# Reshaping a nanobody against a glyoxalase-like protein

The target is a bacterial glyoxalase-like domain-containing protein.

Target sequence: MKLNLLVIRTQEPELLKAQHELLGMNFEYHKHEKGPYHYACETNGFVFEIYPLTKSMTVADASLRLGFDVRNLPQTIEILKETNWKILSDIQKTPWGQTAVIQDLDGRKVELKDKIL

Starting nanobody, numbered sequentially along the chain: EVQLVESGGGVVQPGGSLRLSCAASGSILPLNIMAWYRQAPGKQRELVALITRRKVTFSADSVKGRFTISRVNAKDTVYLQMNSLRPEDTALYYCYMILFYTRSNALYWGQGTLVTVSS

Here is the predicted structure of the unmutated complex.
Amino acid sequence: MKLNLLVIRTQEPELLKAQHELLGMNFEYHKHEKGPYHYACETNGFVFEIYPLTKSMTVADASLRLGFDVRNLPQTIEILKETNWKILSDIQKTPWGQTAVIQDLDGRKVELKDKIL
Amino acid sequence: EVQLVESGGGVVQPGGSLRLSCAASGSILPLNIMAWYRQAPGKQRELVALITRRKVTFSADSVKGRFTISRVNAKDTVYLQMNSLRPEDTALYYCYMILFYTRSNALYWGQGTLVTVSS
């Protein structure tokens, strides 16, 4: 079993998409049949999607914690310091790699891991 | 409001060079990123490169080593130096600025400048 889809919802899909583009994601804007327009990013068989809130939602769900590998964590963090991403934990060195924790416009925590290779 | 005016597009042979410029005017916040996007016929708009006010940059893999983004903060002007141009670089190039507020963004686009790379 392999996780292949994640959908998050926000009041501001274009703004959250712009935040994720700063992490190196590329999005397509589309819809499926009668569903709402949304942004989709597909990488290595995993699909990440940003949807608008449903009619019943008044606020985005900020309890979700995300994790992404990025190619150049130091460069990414320096860019994000000049944006409205919050840096909750700057780069931490571990024996298995470097990580940082950031927070999006909706308050979701995102862990970034350096994938230098 | 912010207005973005691009210039520098044109027709060039493969292997040639062009320099795009974009001047921003209006109510520009200190916390901003300027960028270049492009849209080839039949494709969706894609990020080419971005630059922060402290001149930290990112470039798409497809243009790394060939395109260089720079800016002059005193003029709120961003440039894209495009070298070793290829036919696949043919696109409408858009200047982009994002202003960051605490809980929101303001997103601005230029009208685009056409770059055609053909023999």

All structures and binding outcomes here are computational predictions, and none has been measured.

## CDR2 and CDR3 around target Glu82 and Asn84

What happens when binder Arg53 goes to Glu and Arg103 to Met? The backbone of Arg53 hydrogen-bonds to target Glu82, while Arg103 only grazes target Leu105.

Result: The pair is predicted to weaken binding sharply, so the starting design remains the parent sequence. No reliable pose emerges. Repulsion between the new glutamate and target Glu82 is plausible, but the swaps are not separated.

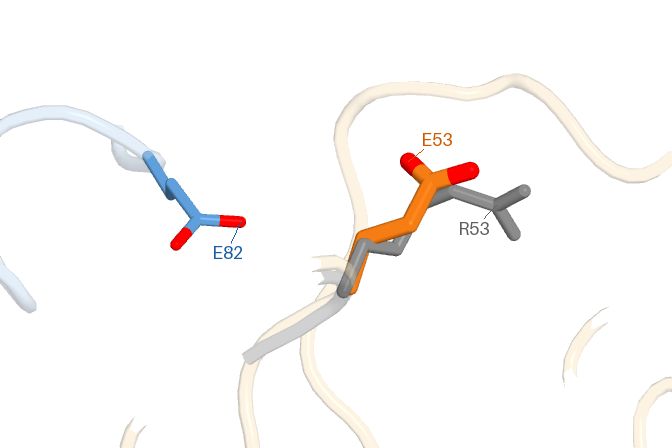
Binder Arg53 to Glu beside target Glu82, with the old side chain gray, the new one orange and the target blue. In every panel, a dashed line is a polar contact in that particular model; the text goes by what most predictions agree on, which may be fewer bonds.

How about Tyr101 to Phe with Ser104 to Asn? Both original binder residues hydrogen-bond through their backbones to target Asn84.

Result: The variant scores below the parent sequence and is dropped. Neither new residue keeps a stable target contact, suggesting that the swaps shift the loop's backbone.

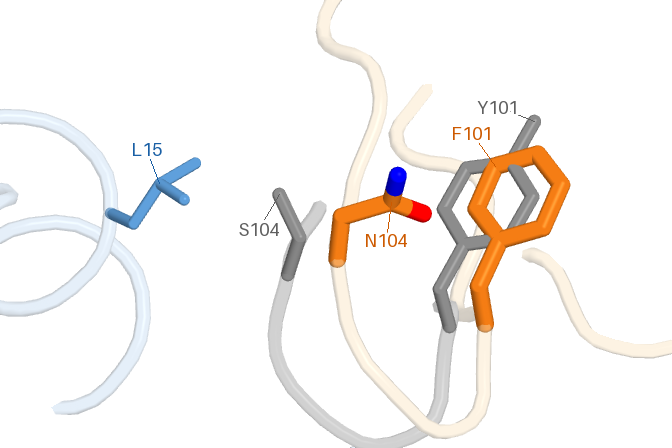
Binder Tyr101 to Phe and Ser104 to Asn, with target Leu15.

Binder Phe100 rests against target Leu22, Thr83 and Asn84. What does Phe100 to Gln do?

Result: The modelled interface deteriorates severely, and Phe100 stays. The variant cannot be placed on the target with confidence. A flexible, polar amide probably cannot replace the ring's broad nonpolar surface.

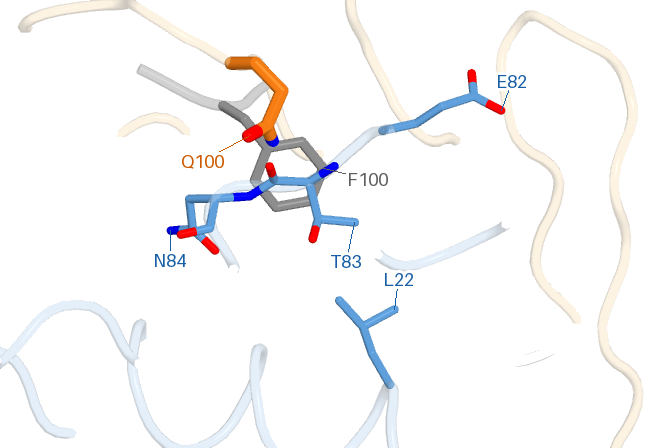
Binder Phe100 to Gln, with target Leu22, Glu82, Thr83 and Asn84.

What about Arg103 to Leu, where the binder just brushes target Leu105?

Result: Predicted binding is essentially unchanged, and the parent sequence stands. Leucine makes the same glancing contact, so this position seems to contribute little.

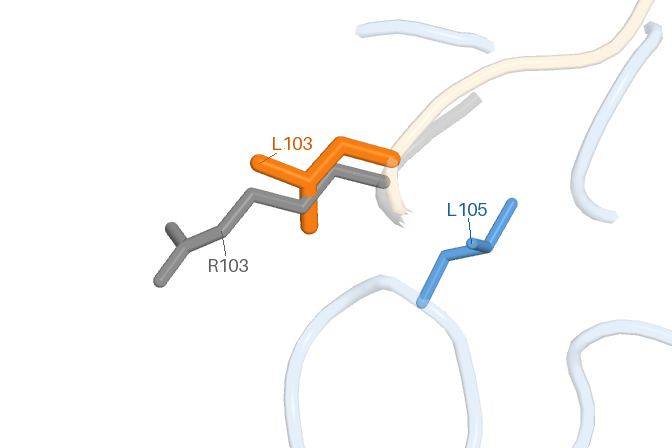
Binder Arg103 to Leu, with target Leu105.

## Position 58 and CDR1

Binder Pro30 has no lasting target contact, and Phe58 lightly touches target Gln75 and Ile79. What follows from Pro30 to Ser with Phe58 to Arg?

Result: This variant outperforms the parent sequence in silico and replaces it. Ser30 makes no stable contact either, but Arg58 hydrogen-bonds to the backbone of target Glu21 and Leu22. Arginine's long reach and hydrogen-bond donors suit backbone carbonyls, although this pair alone cannot assign the credit.

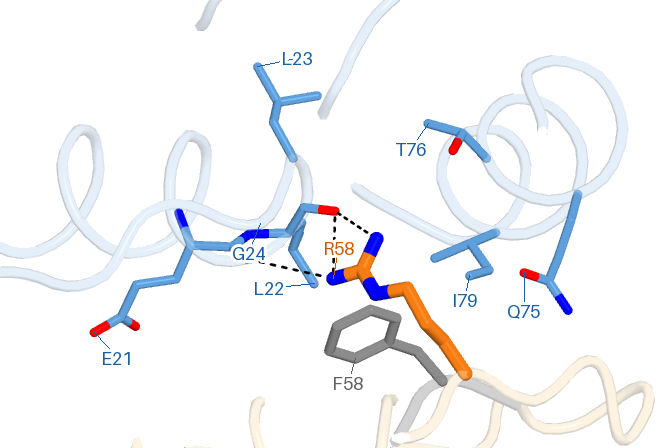
Binder Phe58 to Arg, with target residues including Glu21, Leu22, Gln75 and Ile79.

What does Arg58 to Phe do with Ser30 still present? This swap replaces the side chain bonded to the backbone of target Glu21 and Leu22.

Result: The reversal scores far below the parent sequence, so Arg58 stays. Phenylalanine again only skims target Gln75 and Ile79. This isolates the value of Arg58, which likely comes from its hydrogen bonds.

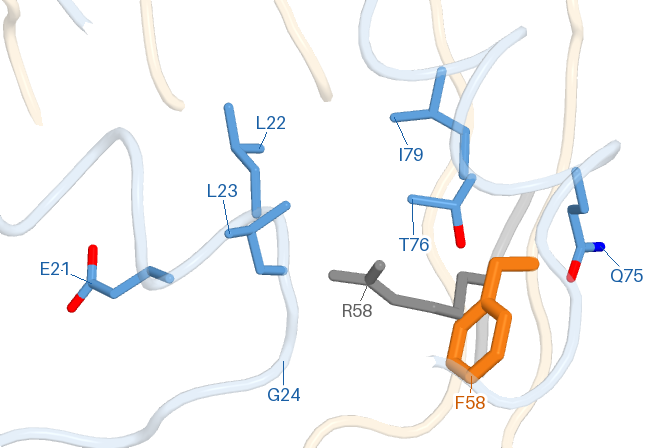
Binder Arg58 to Phe, with target residues including Glu21, Leu22, Gln75 and Ile79.

Binder Leu31 lies against target Glu82, while Arg103 now has no steady partner. How do Leu31 to Lys and Arg103 to Ser fare?

Result: The modelled interface improves, and both swaps carry forward. Lys31 still touches target Glu82 and adds a hydrogen bond to the backbone of target Lys81, while Ser103 stays unengaged. Among other shifts, binder Ile98 takes over from Phe100 against target Leu22. The new bond may explain the gain, but neither swap is tested alone.

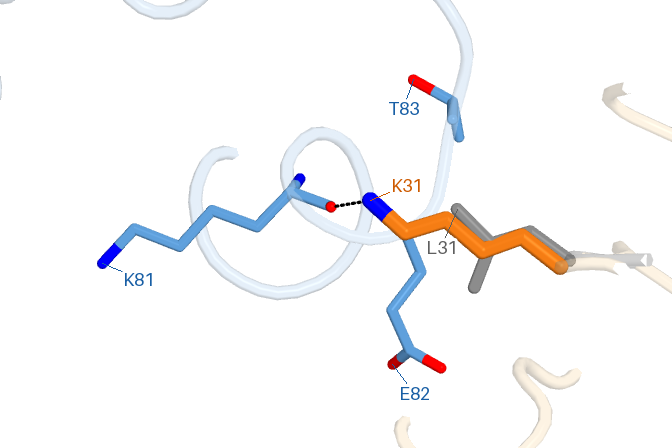
Binder Leu31 to Lys, with target Lys81, Glu82 and Thr83.

What comes of Arg58 to Asp with Tyr96 to Arg? Binder Arg58 bonds to the backbone of target Glu21 and Leu22 and leans on target Ile79, while Tyr96 grazes target Ala18 and Glu21.

Result: The combination is predicted to weaken binding and is set aside. Asp58 contacts target Gln75 and Ile79 but cannot donate arginine's hydrogen bonds. Arg96 forms a salt bridge with target Glu21, yet sits near the positive target Lys17. The lost bonds and this repulsion may outweigh the new bridge.

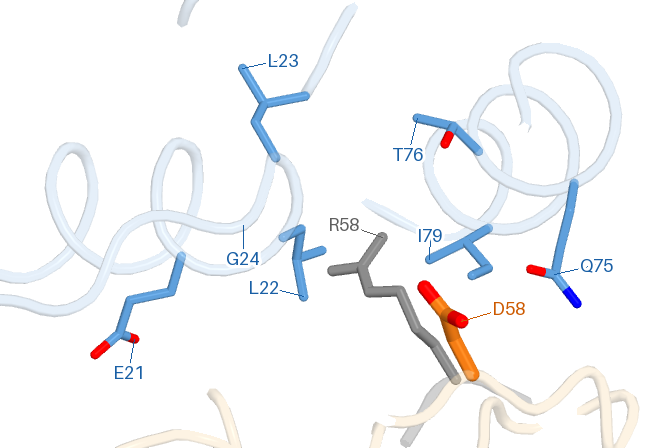
Binder Arg58 to Asp, with target residues including Glu21, Leu22, Gln75 and Ile79.

## CDR3 and the helix carrying target Leu15

Binder Leu50 sits on target Ile79, and Leu107 on target Glu14 and Leu15. What is the effect of Leu50 to Ile with Leu107 to Asn?

Result: The variant underperforms badly in silico and is discarded. Ile50 still meets target Ile79, but Asn107 has no stable contact, and binder Lys31, Ile33 and Ile98 lose some packing. Losing the nonpolar side chain at 107 is a likely cause, though Ile50 may contribute.

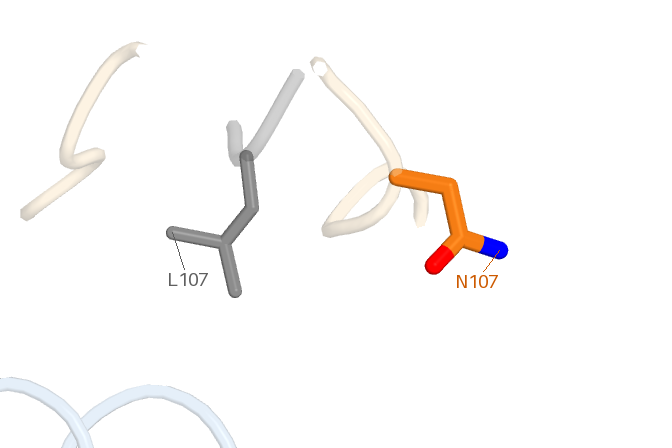
Binder Leu107 to Asn, with the earlier binder superimposed on the new pose.

How does Leu107 to Tyr alone play out at that same contact with target Glu14 and Leu15?

Result: It scores below the parent sequence, which keeps Leu107. Tyrosine touches both target residues, but binder Ile98 loses its contact with target Leu22. The larger ring may nudge the loop out of position.

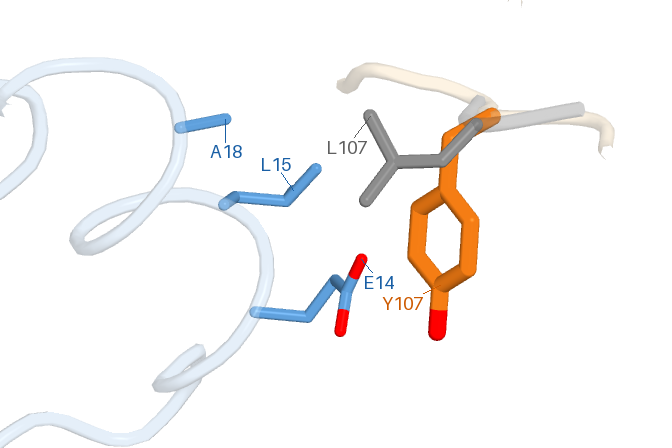
Binder Leu107 to Tyr, with target Glu14, Leu15 and Ala18.

Binder Asn32 makes no consistent target contact, whereas Asn105 nestles against target Leu15 and Asn84. What do Asn32 to His and Asn105 to Lys bring?

Result: The modelled interface deteriorates, and neither swap is kept. Neither new residue holds a target contact. Binder Lys31 and Ile33 lose packing, although Arg53 and Phe100 gain interactions. Lysine's charge may suit the nonpolar target Leu15 poorly, or His32 may disturb its neighbours.

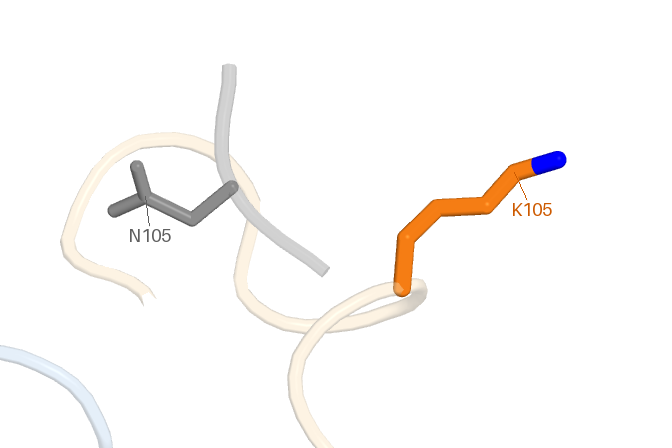
Binder Asn105 to Lys, with the earlier binder overlaid on the new pose.

And what about Asn105 to Met, starting from the same contacts with target Leu15 and Asn84?

Result: This swap is predicted to strengthen binding and joins the parent sequence. Met105 lies against target Leu15 and gives up target Asn84. A flexible hydrophobic chain probably matches the leucine better than an amide does.

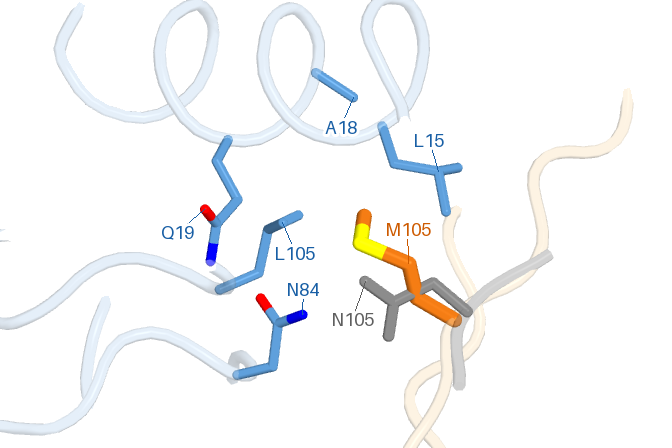
Binder Asn105 to Met, with target residues including Leu15, Ala18 and Asn84.

## CDR2 and the helix carrying target Ile79

Binder Val56 presses against target Glu78 and Ile79. What does Val56 to Glu change?

Result: The variant underperforms in silico, so valine stays. Glu56 leaves target Ile79 and sits against the similarly charged target Glu78. Binder Thr52, Arg53 and Arg54 lose hydrogen bonds to target Glu82, though Arg58 gains one to target Thr76. Repulsion likely displaces the loop.

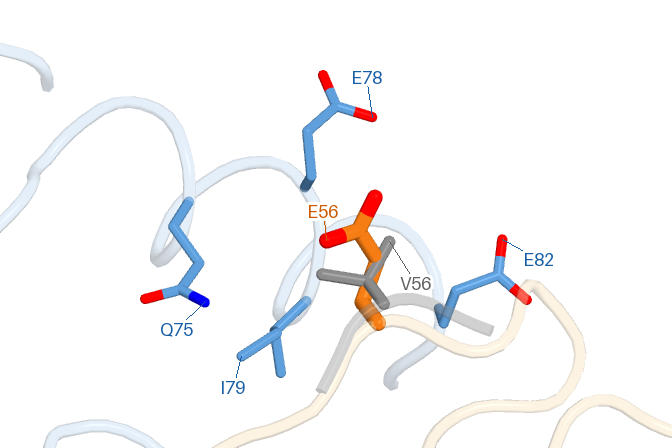
Binder Val56 to Glu, with target Gln75, Glu78, Ile79 and Glu82.

How do Ile33 to Leu and Leu50 to Val turn out? Binder Ile33 touches target Leu22 and Thr83, and Leu50 rests on target Ile79.

Result: The pair scores below the parent sequence and is left behind. Leu33 retains only target Leu22, Val50 scarcely reaches target Leu22 and Ile79, and binder Lys31 loses its bond to target Lys81. Both swaps remain hydrophobic, so shape and length seem to matter, though their effects cannot be separated.

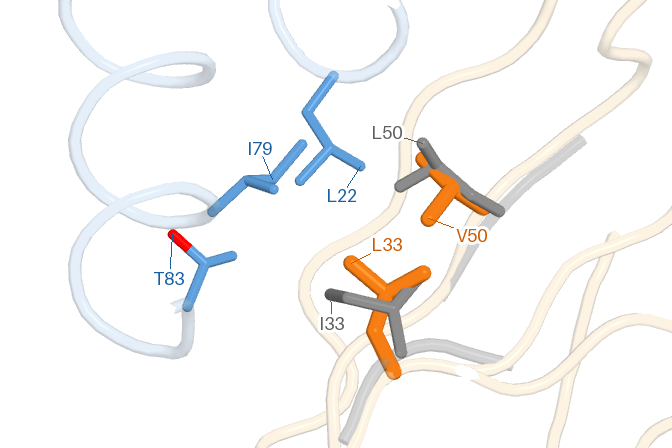
Binder Ile33 to Leu and Leu50 to Val, with target Leu22, Ile79 and Thr83.

Binder Arg53 holds target Glu82 through a backbone hydrogen bond. What happens with Arg53 to Tyr?

Result: The variant scores about level with the parent sequence and is not adopted. Tyr53 makes the same backbone bond, which probably explains the tolerance. A positive charge appears unnecessary here, even if a negative one may be unwelcome.

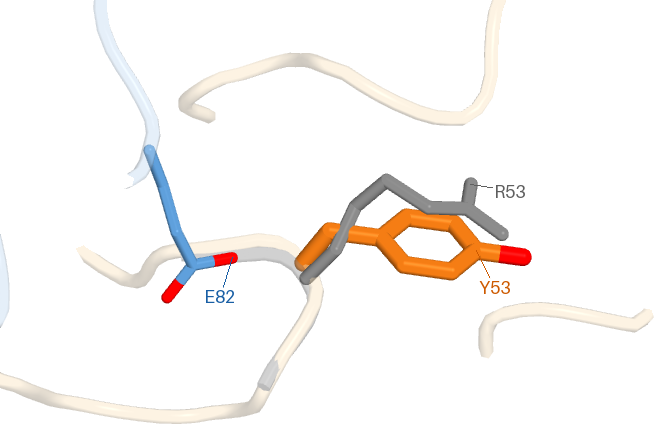
Binder Arg53 to Tyr, with target Glu82.

What about Arg54 to Asn with Leu107 to Glu? Binder Arg54 lies against target Glu82 and bonds to it through the binder's backbone, while Leu107 covers target Glu14, Leu15 and Ala18.

Result: Together the swaps are predicted to weaken binding greatly, and both are dropped. Asn54 keeps the contacts with target Glu82 and adds a hydrogen bond. Glu107 loses leucine's packing and sits near target Glu21, whose backbone no longer bonds to binder Arg58. Lost packing and repulsion at 107 seem the likelier cause, though that swap is not isolated.

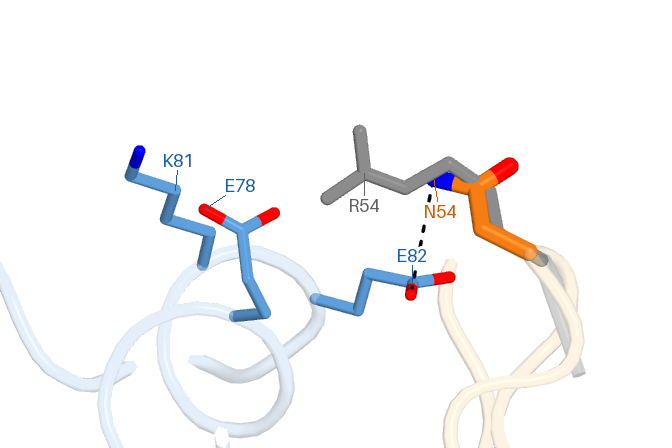
Binder Arg54 to Asn, with target Glu78, Lys81 and Glu82.

## The whole interface

The best design combines Pro30 to Ser, Leu31 to Lys, Phe58 to Arg, Arg103 to Ser and Asn105 to Met. It scores far above the starting nanobody, and its interface is predicted with confidence.

Final sequence: EVQLVESGGGVVQPGGSLRLSCAASGSILSKNIMAWYRQAPGKQRELVALITRRKVTRSADSVKGRFTISRVNAKDTVYLQMNSLRPEDTALYYCYMILFYTSSMALYWGQGTLVTVSS

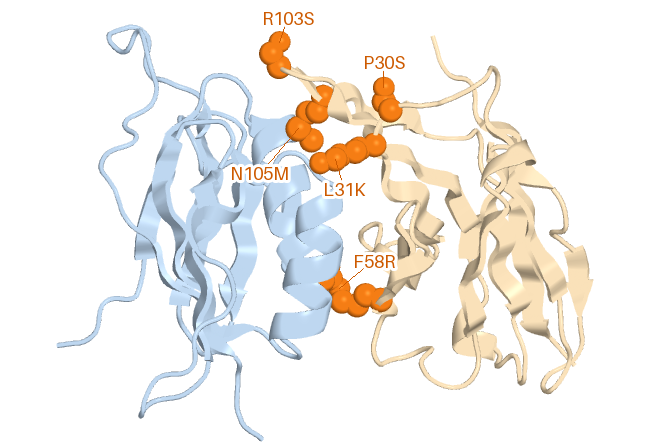
The final complex, with the target pale blue, the binder pale orange and side chains changed from the start as orange spheres.

The predictions favor arginine at binder position 58, bonding to the backbone of target Glu21 and Leu22. In CDR3 they favor hydrophobic side chains: Phe100 against target Thr83 and Asn84, and Met105 and Leu107 against target Leu15. Single swaps support each of these choices.

Along the helix carrying target Ile79, they favor nonpolar binder residues at 50 and 56, with binder positions 52 to 54 placed to hydrogen-bond to target Glu82. The evidence for binder Leu50, like that for Lys31 and Ile33, comes only from paired swaps.

The models argue against acidic side chains near target Glu78, and probably near target Glu21 and Glu82. They also disfavor polar replacements for the binder's hydrophobic contacts and a bulky ring at 107. Even conservative swaps deserve caution where they could shorten a side chain's reach or shift a loop that bonds through its backbone.